Student: A tryptophan on a loop, just ahead of a helix, stands out at this site on acylphosphatase from Sinobacterium. The binder is a nanobody, numbered sequentially rather than by an antibody scheme.

Target: MTNTMGTIHGVISGKVQGVWYRRFVEHEAGLYDIHGYAKNLDNGSVEIMLTGEAEQLHEMVKQLIVGPENSRVDKIEITPQRYTELEGFQIL

Starting nanobody: EVKLVESGGGLVQPGGSLRLSCAASGSTSILYLMGWYRQTPGKQRDLVADISNSGSTEYGDSVKGRFTISRDNTKNTVYLQMNSLKPEDTAVYYCYGSYNGRIYYWGQGTQVTVSS

Predicted starting complex, target first:
């Protein structure tokens, strides 16, 4: 199997703050062996930076569209980034 | 179905301390996330603190430096040490938990009153 590594940046809009969305991202990252961060932005959106295997990143993003039970995801904007090795997962 | 049971609330003087506990019963698996919100009458619930099964913590701004969250994964139990208590900490403290960051369970709440 191909082990192509990638890094993505994302901005998630909707009802995504105060609903454990960043904790959900942290949990999903652990399942897919993906590292990075999830950060609350001042405009009410959540920013993500995720690094891992490309196939795992693809599958994880599918889950991020759903989100936790009390959230509403209106839009996810994903931008490919130059591969960057990141350690662990941070809630910011 | 998991049930969350809080204990440790009560009446305390300003500057005092309390320790809350919350145990998950009816569960054979370690909860990913456990923590507390608090509810002051007439206001929305506020995050107090939570902690993941790997020890990742988050605190509300008004409690940083005064409250410490910890957990015992073998007992599926979370603890909140509350020091330097102030009257504005008066609230019902609700324990919550989740296996997967998507579905959340809540306790019935425990009253904390900080008053002289």
């Amino acid at each position: 199997m191909t082990n192509t590594m990638g890094t993505i940046h994302g901005v998630i809009s909707g009802k995504v703050q105060g609903v454990w969305y960043r904790r959900f991202v942290e949990h999903e990252a652990g399942l897919y062996d993906i590292h990075g961060y999830a950060k609350n932005l001042d405009n009410g959106s959540v920013e993500i930076m995720l690094t891992g295997e490309a196939e795992q990143l693809h599958e994880m993003v599918k889950q991020l569209i759903v989100g936790p039970e009390n959230s509403r995801v209106d839009k996810i904007e994903i931008t490919p980034q130059r591969y960057t090795e990141l350690e662990g997962f941070q809630i910011l | 179905e998991v049930k969350l049971v809080e204990s440790g609330g009560g009446l305390v003087q300003p500057g005092g301390s309390l320790r809350l506990s919350c145990a998950a019963s009816g569960s054979t698996s370690i909860l990913y996330l456990m923590g507390w919100y608090r509810q002051t009458p007439g206001k929305q619930r506020d995050l107090v603190a939570d902690i993941s099964n790997s020890g990742s913590t988050e605190y509300g701004d008004s409690v940083k430096g005064r409250f410490t969250i910890s957990r015992d994964n073998t007992k599926n139990t979370v603890y909140l040490q509350m020091n330097s208590l102030k009257p504005e900490d008066t609230a019902v403290y609700y324990c919550y938990g989740s296996y997967n960051g998507r579905i959340y369970y809540w306790g019935q709440g425990t009253q904390v009153t900080v008053s002289s």

How do the two meet?

Tutor: The structures here are predicted, and every change in binding is calculated from them, not measured. That tryptophan, target W20, lies against binder Y37, Y96, Y104 and W106. On the target helix, R23 touches binder Y32 and L33, forms a salt bridge with binder D50 and hydrogen-bonds to binder S56. The binder's CDR3 loop also reaches target F24 and H27, and the target loop from G67 to E69. Each variant is compared with the working design, meaning the best so far.

Student: What does L33E do? That CDR1 leucine rests against target R23.

Tutor: It is predicted to destabilize the complex greatly, and no reliable binding pose emerges. Glutamate beside arginine sounds attractive, but the leucine may cover the arginine's hydrocarbon stem, where a charge would be costly to bury. Binder D50 also already supplies an acid there.

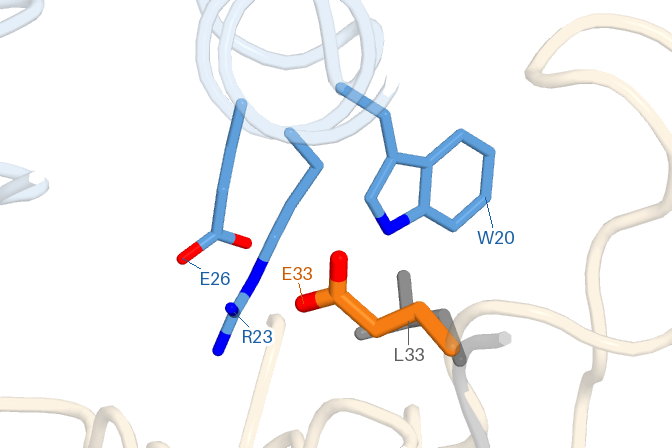
L33E overlaid on the earlier pose, with the old side chain gray, the new one orange, and target W20, R23 and E26 blue. These views use one predicted model apiece and draw its polar contacts as dashes; only those that persist from model to model count as bonds in the text.

Student: How about Y96F/G101K in CDR3? Y96 packs against target W20 and hydrogen-bonds to it, while G101 only grazes target W20, F24 and P68.

Tutor: The calculation strongly disfavors the pair and cannot place the binder with confidence. Phenylalanine lacks the tyrosine hydroxyl, and lysine puts a long, charged side chain where there was none. Either could be responsible.

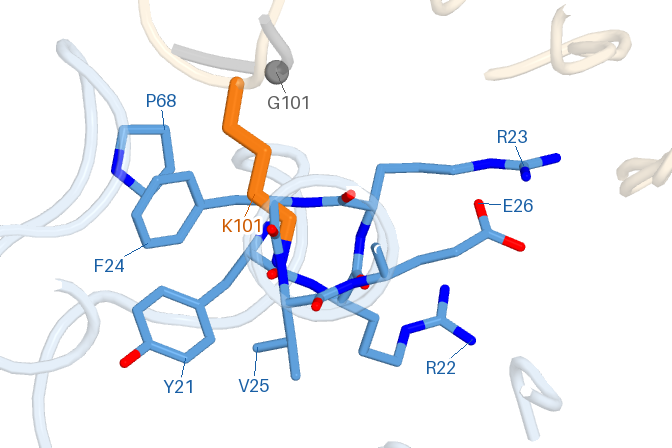
G101K overlaid on the earlier pose, with target residues including R23, F24 and P68.

Student: And S56D/Y104F? S56 in CDR2 hydrogen-bonds to target R23 and E26. Y104 in CDR3 lies on target W20, and its backbone bonds to target E69.

Tutor: This variant ranks far worse, with no dependable pose. Aspartate could repel target E26 where serine offers a hydrogen bond, but this comparison cannot separate the swaps.

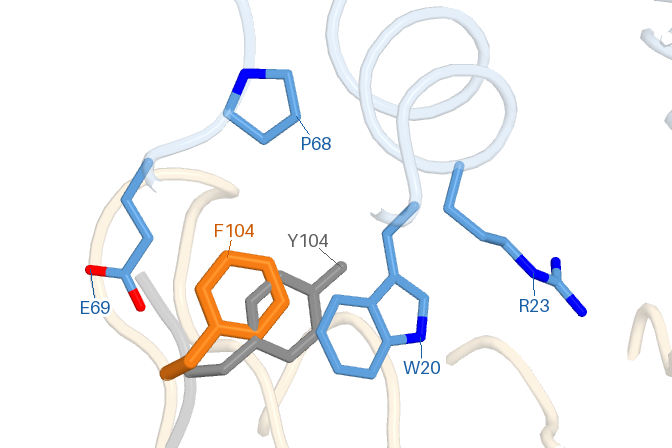
Y104F overlaid on the earlier pose, with target W20, R23, P68 and E69.

Student: What about Y96K alone, replacing the ring and hydroxyl that meet target W20?

Tutor: It is expected to reduce affinity sharply. Lysine still touches W20 but loses the hydrogen bond. Binder L33 and D50 gain contacts with that tryptophan, while binder Y32, S56 and R102 lose contacts with target R23, E26 and P68, respectively. The tyrosine probably helps seat the whole interface.

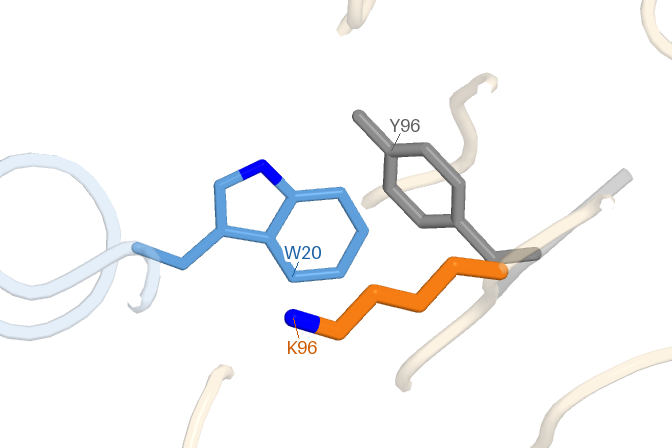
Y96K beside target W20.

Student: S52 in CDR2 only brushes target R23 and E26. What happens with S52A?

Tutor: The ranking is essentially unchanged, so serine stays. Alanine makes the same marginal contact, suggesting that the hydroxyl contributes little.

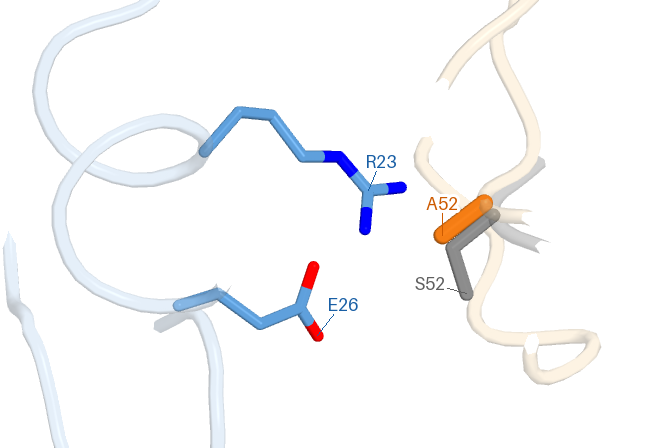
S52A with target R23 and E26.

Student: N100 in CDR3 has a backbone hydrogen bond to target H27. How does N100D fare?

Tutor: It is predicted to stabilize the complex, and D100 enters the working design. The backbone bond persists and nothing new appears, so the contacts do not explain the gain from this similarly shaped, acidic side chain.

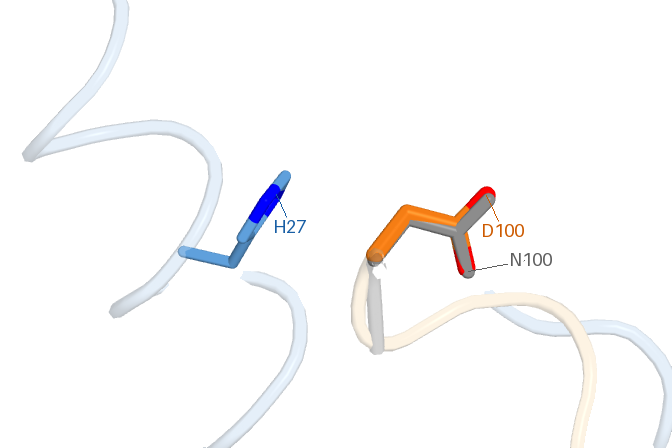
N100D beside target H27.

Student: What about S52R, at that serine on the fringe of target R23 and E26?

Tutor: It is heavily disfavored by the calculation, and the pose becomes uncertain. Since alanine is tolerated, losing the hydroxyl is an unlikely cause. Arginine is probably too bulky here, or brings positive charge too near target R23.

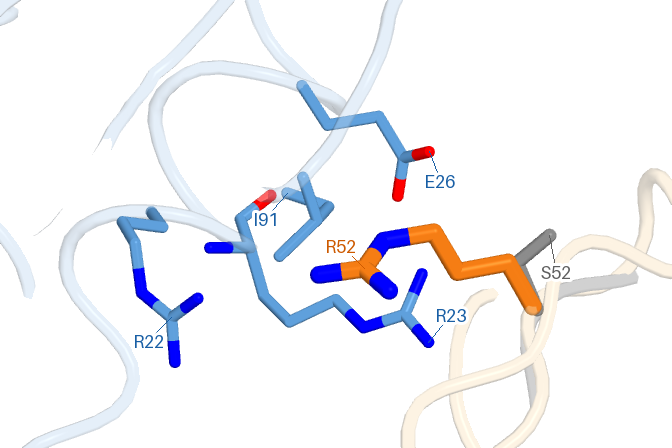
S52R overlaid on the earlier pose, with target R22, R23, E26 and I91.

Student: And I103K/Y104F? I103 leans on target E69, while Y104 has its ring on target W20 and its backbone bonded to E69.

Tutor: The pair ranks better, and both swaps join D100 in the working design. The new residues keep those contacts, and binder D100 now packs against target H27. Lysine may complement the charge of E69, though no salt bridge appears, and neither swap can take sole credit. Phenylalanine's acceptability here does point suspicion at S56D in the earlier pair.

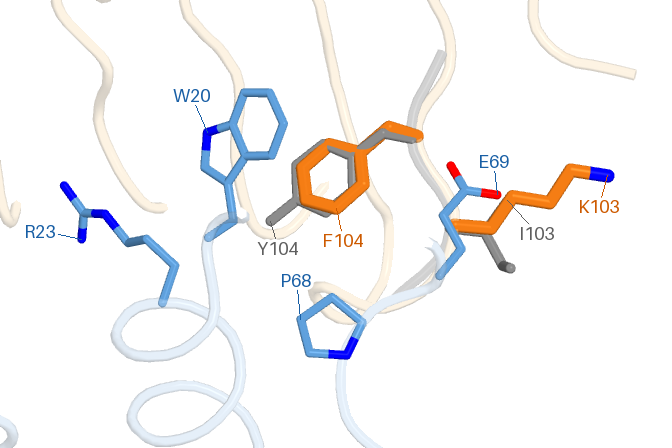
I103K/Y104F with target W20, R23, P68 and E69.

Student: What comes of L33M/Y96Q? It changes the leucine on target R23 and the tyrosine bonded to target W20.

Tutor: A large loss of affinity is predicted, with no trustworthy pose to inspect. Glutamine can hydrogen-bond but has no aromatic face, so the result fits a need for tyrosine at 96. The methionine may contribute too.

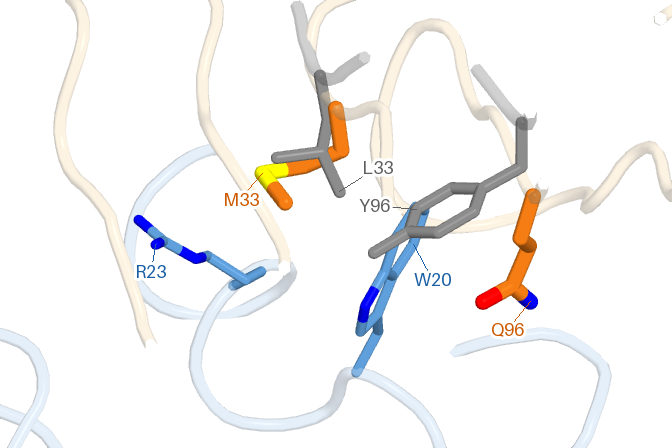
L33M/Y96Q with target W20 and R23.

Student: In the working design, G101 hardly reaches target F24 and P68. What does G101V do?

Tutor: The calculation favors it, and V101 is carried forward. Valine packs against target R23, F24 and H27, probably filling space along the helix that glycine leaves empty. Binder D50 gains a hydrogen bond to target W20, and binder E58 and F104 gain packing with target I91 and E69, respectively. In exchange, binder Y32 lets go of target R23, and binder D100 loses its backbone bond to target H27.

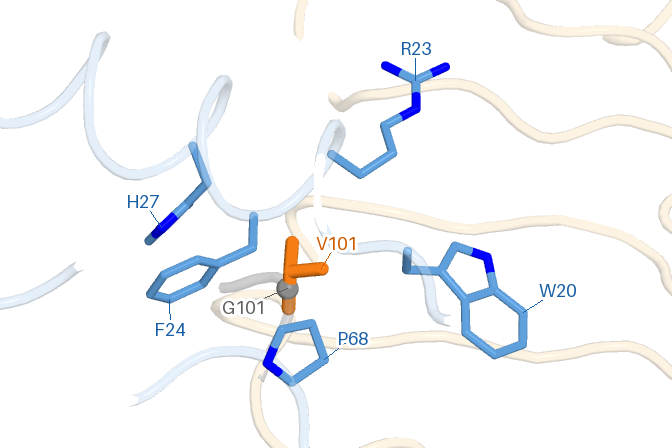
G101V with target W20, R23, F24, H27 and P68.

Student: Y32 in CDR1 now hydrogen-bonds to target E26 and lies against target H27. What about Y32L?

Tutor: That swap is predicted to destabilize the complex substantially. Leucine keeps the contact with H27 but has no hydroxyl to offer E26. Hydrophobic packing alone seems insufficient at this position.

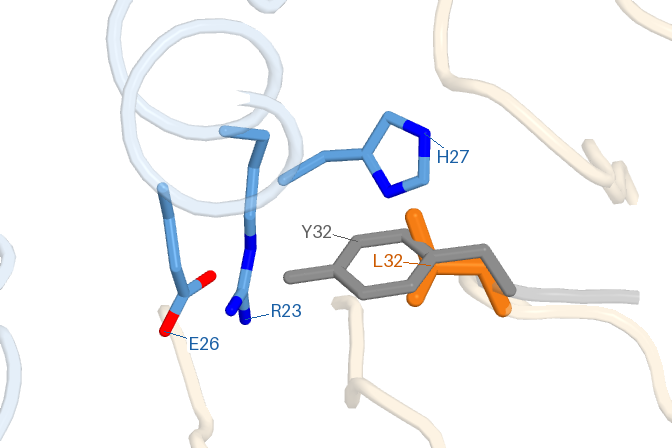
Y32L with target R23, E26 and H27.

Student: And D100H/V101H? D100 now just skims target F24 and H27, whereas V101 sits against both and against target R23.

Tutor: This variant ranks much worse. H100 remains peripheral, while H101 keeps valine's partners and adds a backbone bond to target E69. Binder L33 gains contact with target W20, but binder E58 leaves target I91, and binder R102 loses the salt bridge to target E28 and hydrogen bond to target Q63 that it has in the working design. The larger rings may shift the loop, at a cost that outweighs the new contacts.

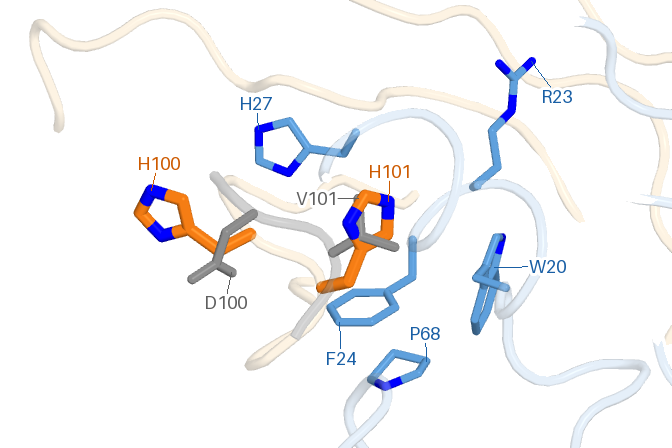
D100H/V101H with target W20, R23, F24, H27 and P68.

Student: How does V101Q/F104L compare? The valine touches the target helix, and F104 contacts target W20 and E69, with a backbone bond to the latter.

Tutor: It is expected to reduce affinity greatly. Glutamine touches the same helix residues, but leucine keeps only W20. Binder D100 regains its bond to target H27, while binder D50 loses its bond to W20 and binder E58 parts from target I91. An aromatic ring at 104 may help position the backbone, though burying a polar glutamine could also be costly.

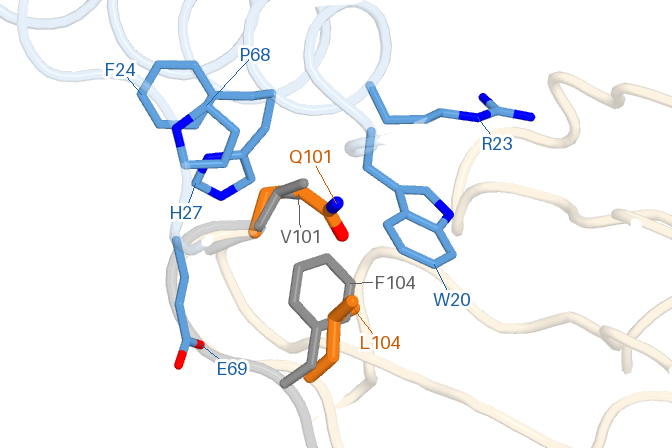
V101Q/F104L with target residues including W20, F24, H27 and E69.

Student: What about L33D/E58Y? L33 rests on target R23, and E58 in CDR2 on target I91.

Tutor: The calculation strongly disfavors it and yields no convincing pose. It echoes L33E, suggesting again that an acid suits position 33 poorly, but the bulky tyrosine at 58 cannot be cleared.

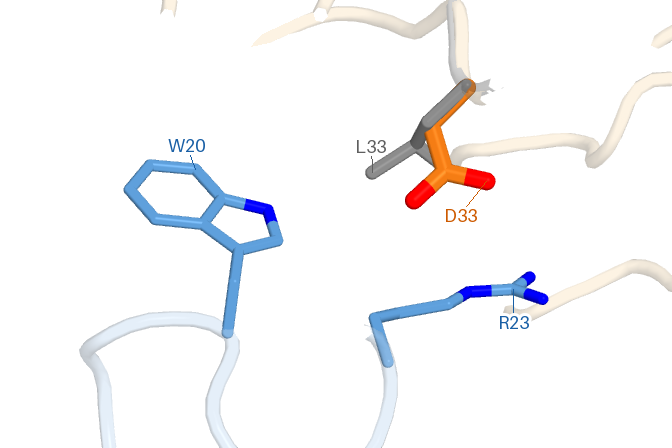
L33D overlaid on the earlier pose, with target W20 and R23.

Student: And D100Q alone, where the aspartate has only glancing contact with target F24 and H27?

Tutor: Predicted affinity stays about level, and the working design keeps D100. Glutamine does pack against H27, but that added contact brings no evident benefit.

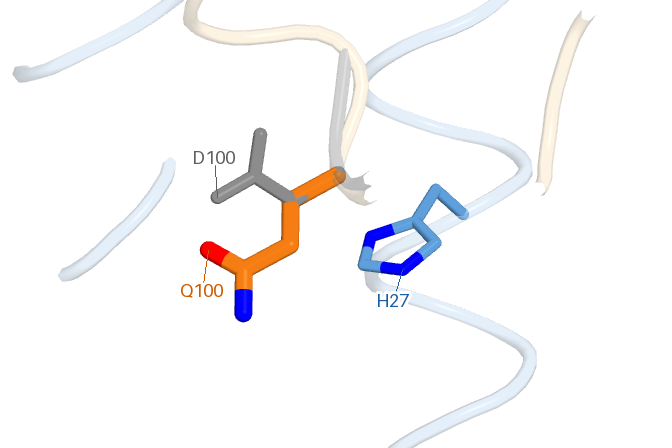
D100Q beside target H27.

Student: What happens with E58Y/R102M? E58 touches target I91. R102 lies on target F24, pairs with target E28, and bonds to target Q63 and the backbone of target E69.

Tutor: The complex is predicted to be far less stable, and its pose is unresolved. Methionine could preserve some packing but cannot reproduce arginine's salt bridge, which is a plausible cause. Still, both variants containing E58Y fare badly, so the blame remains open.

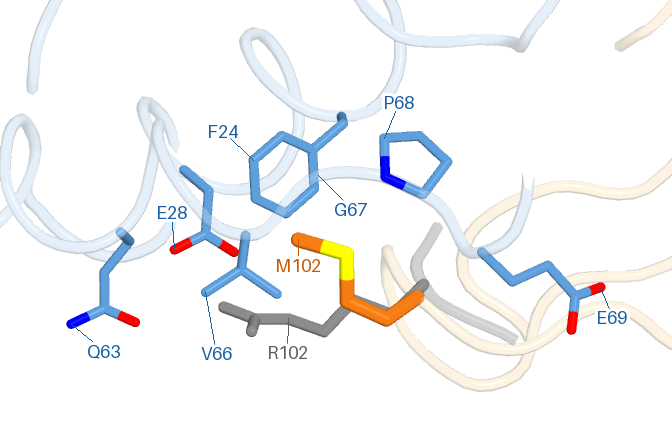
R102M overlaid on the earlier pose, with target residues including F24, E28, Q63 and E69.

Student: How about D100S, a smaller residue at the edge of target F24 and H27?

Tutor: It ranks about the same and is not adopted. Serine makes equally faint contact. With both serine and glutamine tolerated, negative charge at 100 seems unnecessary in this working design, whatever favored it over asparagine earlier.

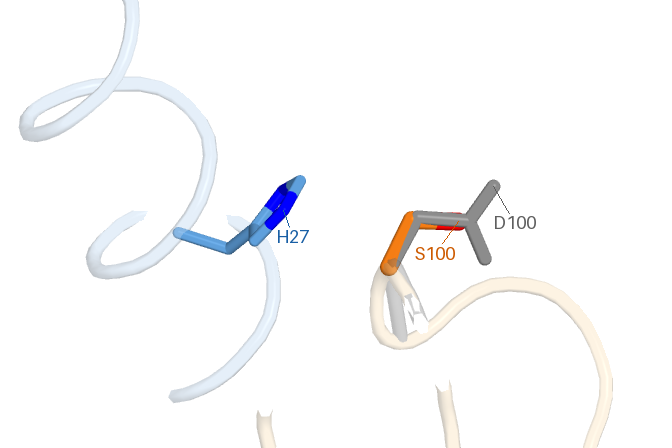
D100S beside target H27.

Student: Y99 in CDR3 scarcely meets target H27. What does Y99W do?

Tutor: The calculation has no clear preference, so Y99 stays. Tryptophan also only grazes H27, and its extra surface probably lies outside the interface.

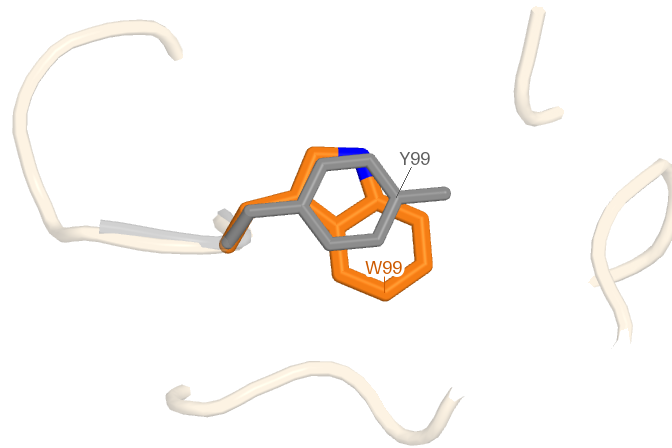
Y99W, with no target residue close enough to be drawn.

Student: Which design comes out best overall?

Tutor: The one carrying N100D/G101V/I103K/Y104F, all in CDR3. It ranks far better than the start, and its interface is predicted with confidence.

Final nanobody: EVKLVESGGGLVQPGGSLRLSCAASGSTSILYLMGWYRQTPGKQRDLVADISNSGSTEYGDSVKGRFTISRDNTKNTVYLQMNSLKPEDTAVYYCYGSYDVRKFYWGQGTQVTVSS

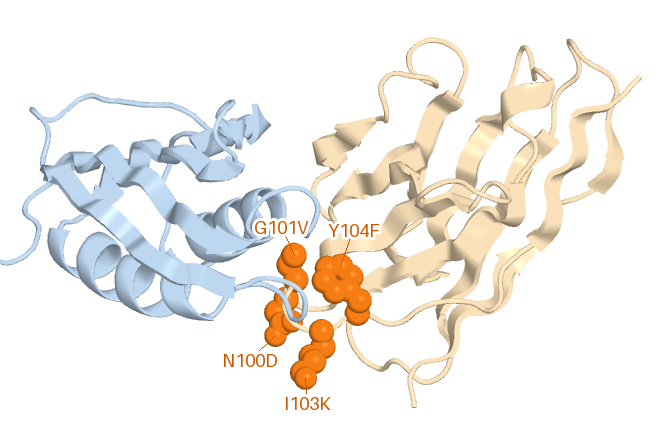
The whole final complex, with the target pale blue, the binder pale orange and the side chains that differ from the start as orange spheres.

Student: So what does this target want from a binder?

Tutor: The predictions favor aromatic side chains around target W20, supplied by binder Y37, Y96, F104 and W106, with Y96 also forming a hydrogen bond. For target R23, they favor nonpolar L33 alongside the salt bridge from binder D50, and for target E26, the hydroxyls of binder Y32 and S56. A compact hydrophobic residue at binder 101 suits the helix surface at target R23, F24 and H27. Binder R102 links target F24, E28 and Q63, and binder K103 lies against target E69, though no variant isolates either.

The calculation argues against an acid at binder 33, arginine at 52, and replacing the tyrosines at 32 or 96. Paired swaps cast less certain doubt on aspartate at 56, tyrosine at 58, larger polar residues at 101, and losing the arginine at 102 or the ring at 104. Binder positions 99 and 100 lie at the rim, where the predictions leave some freedom.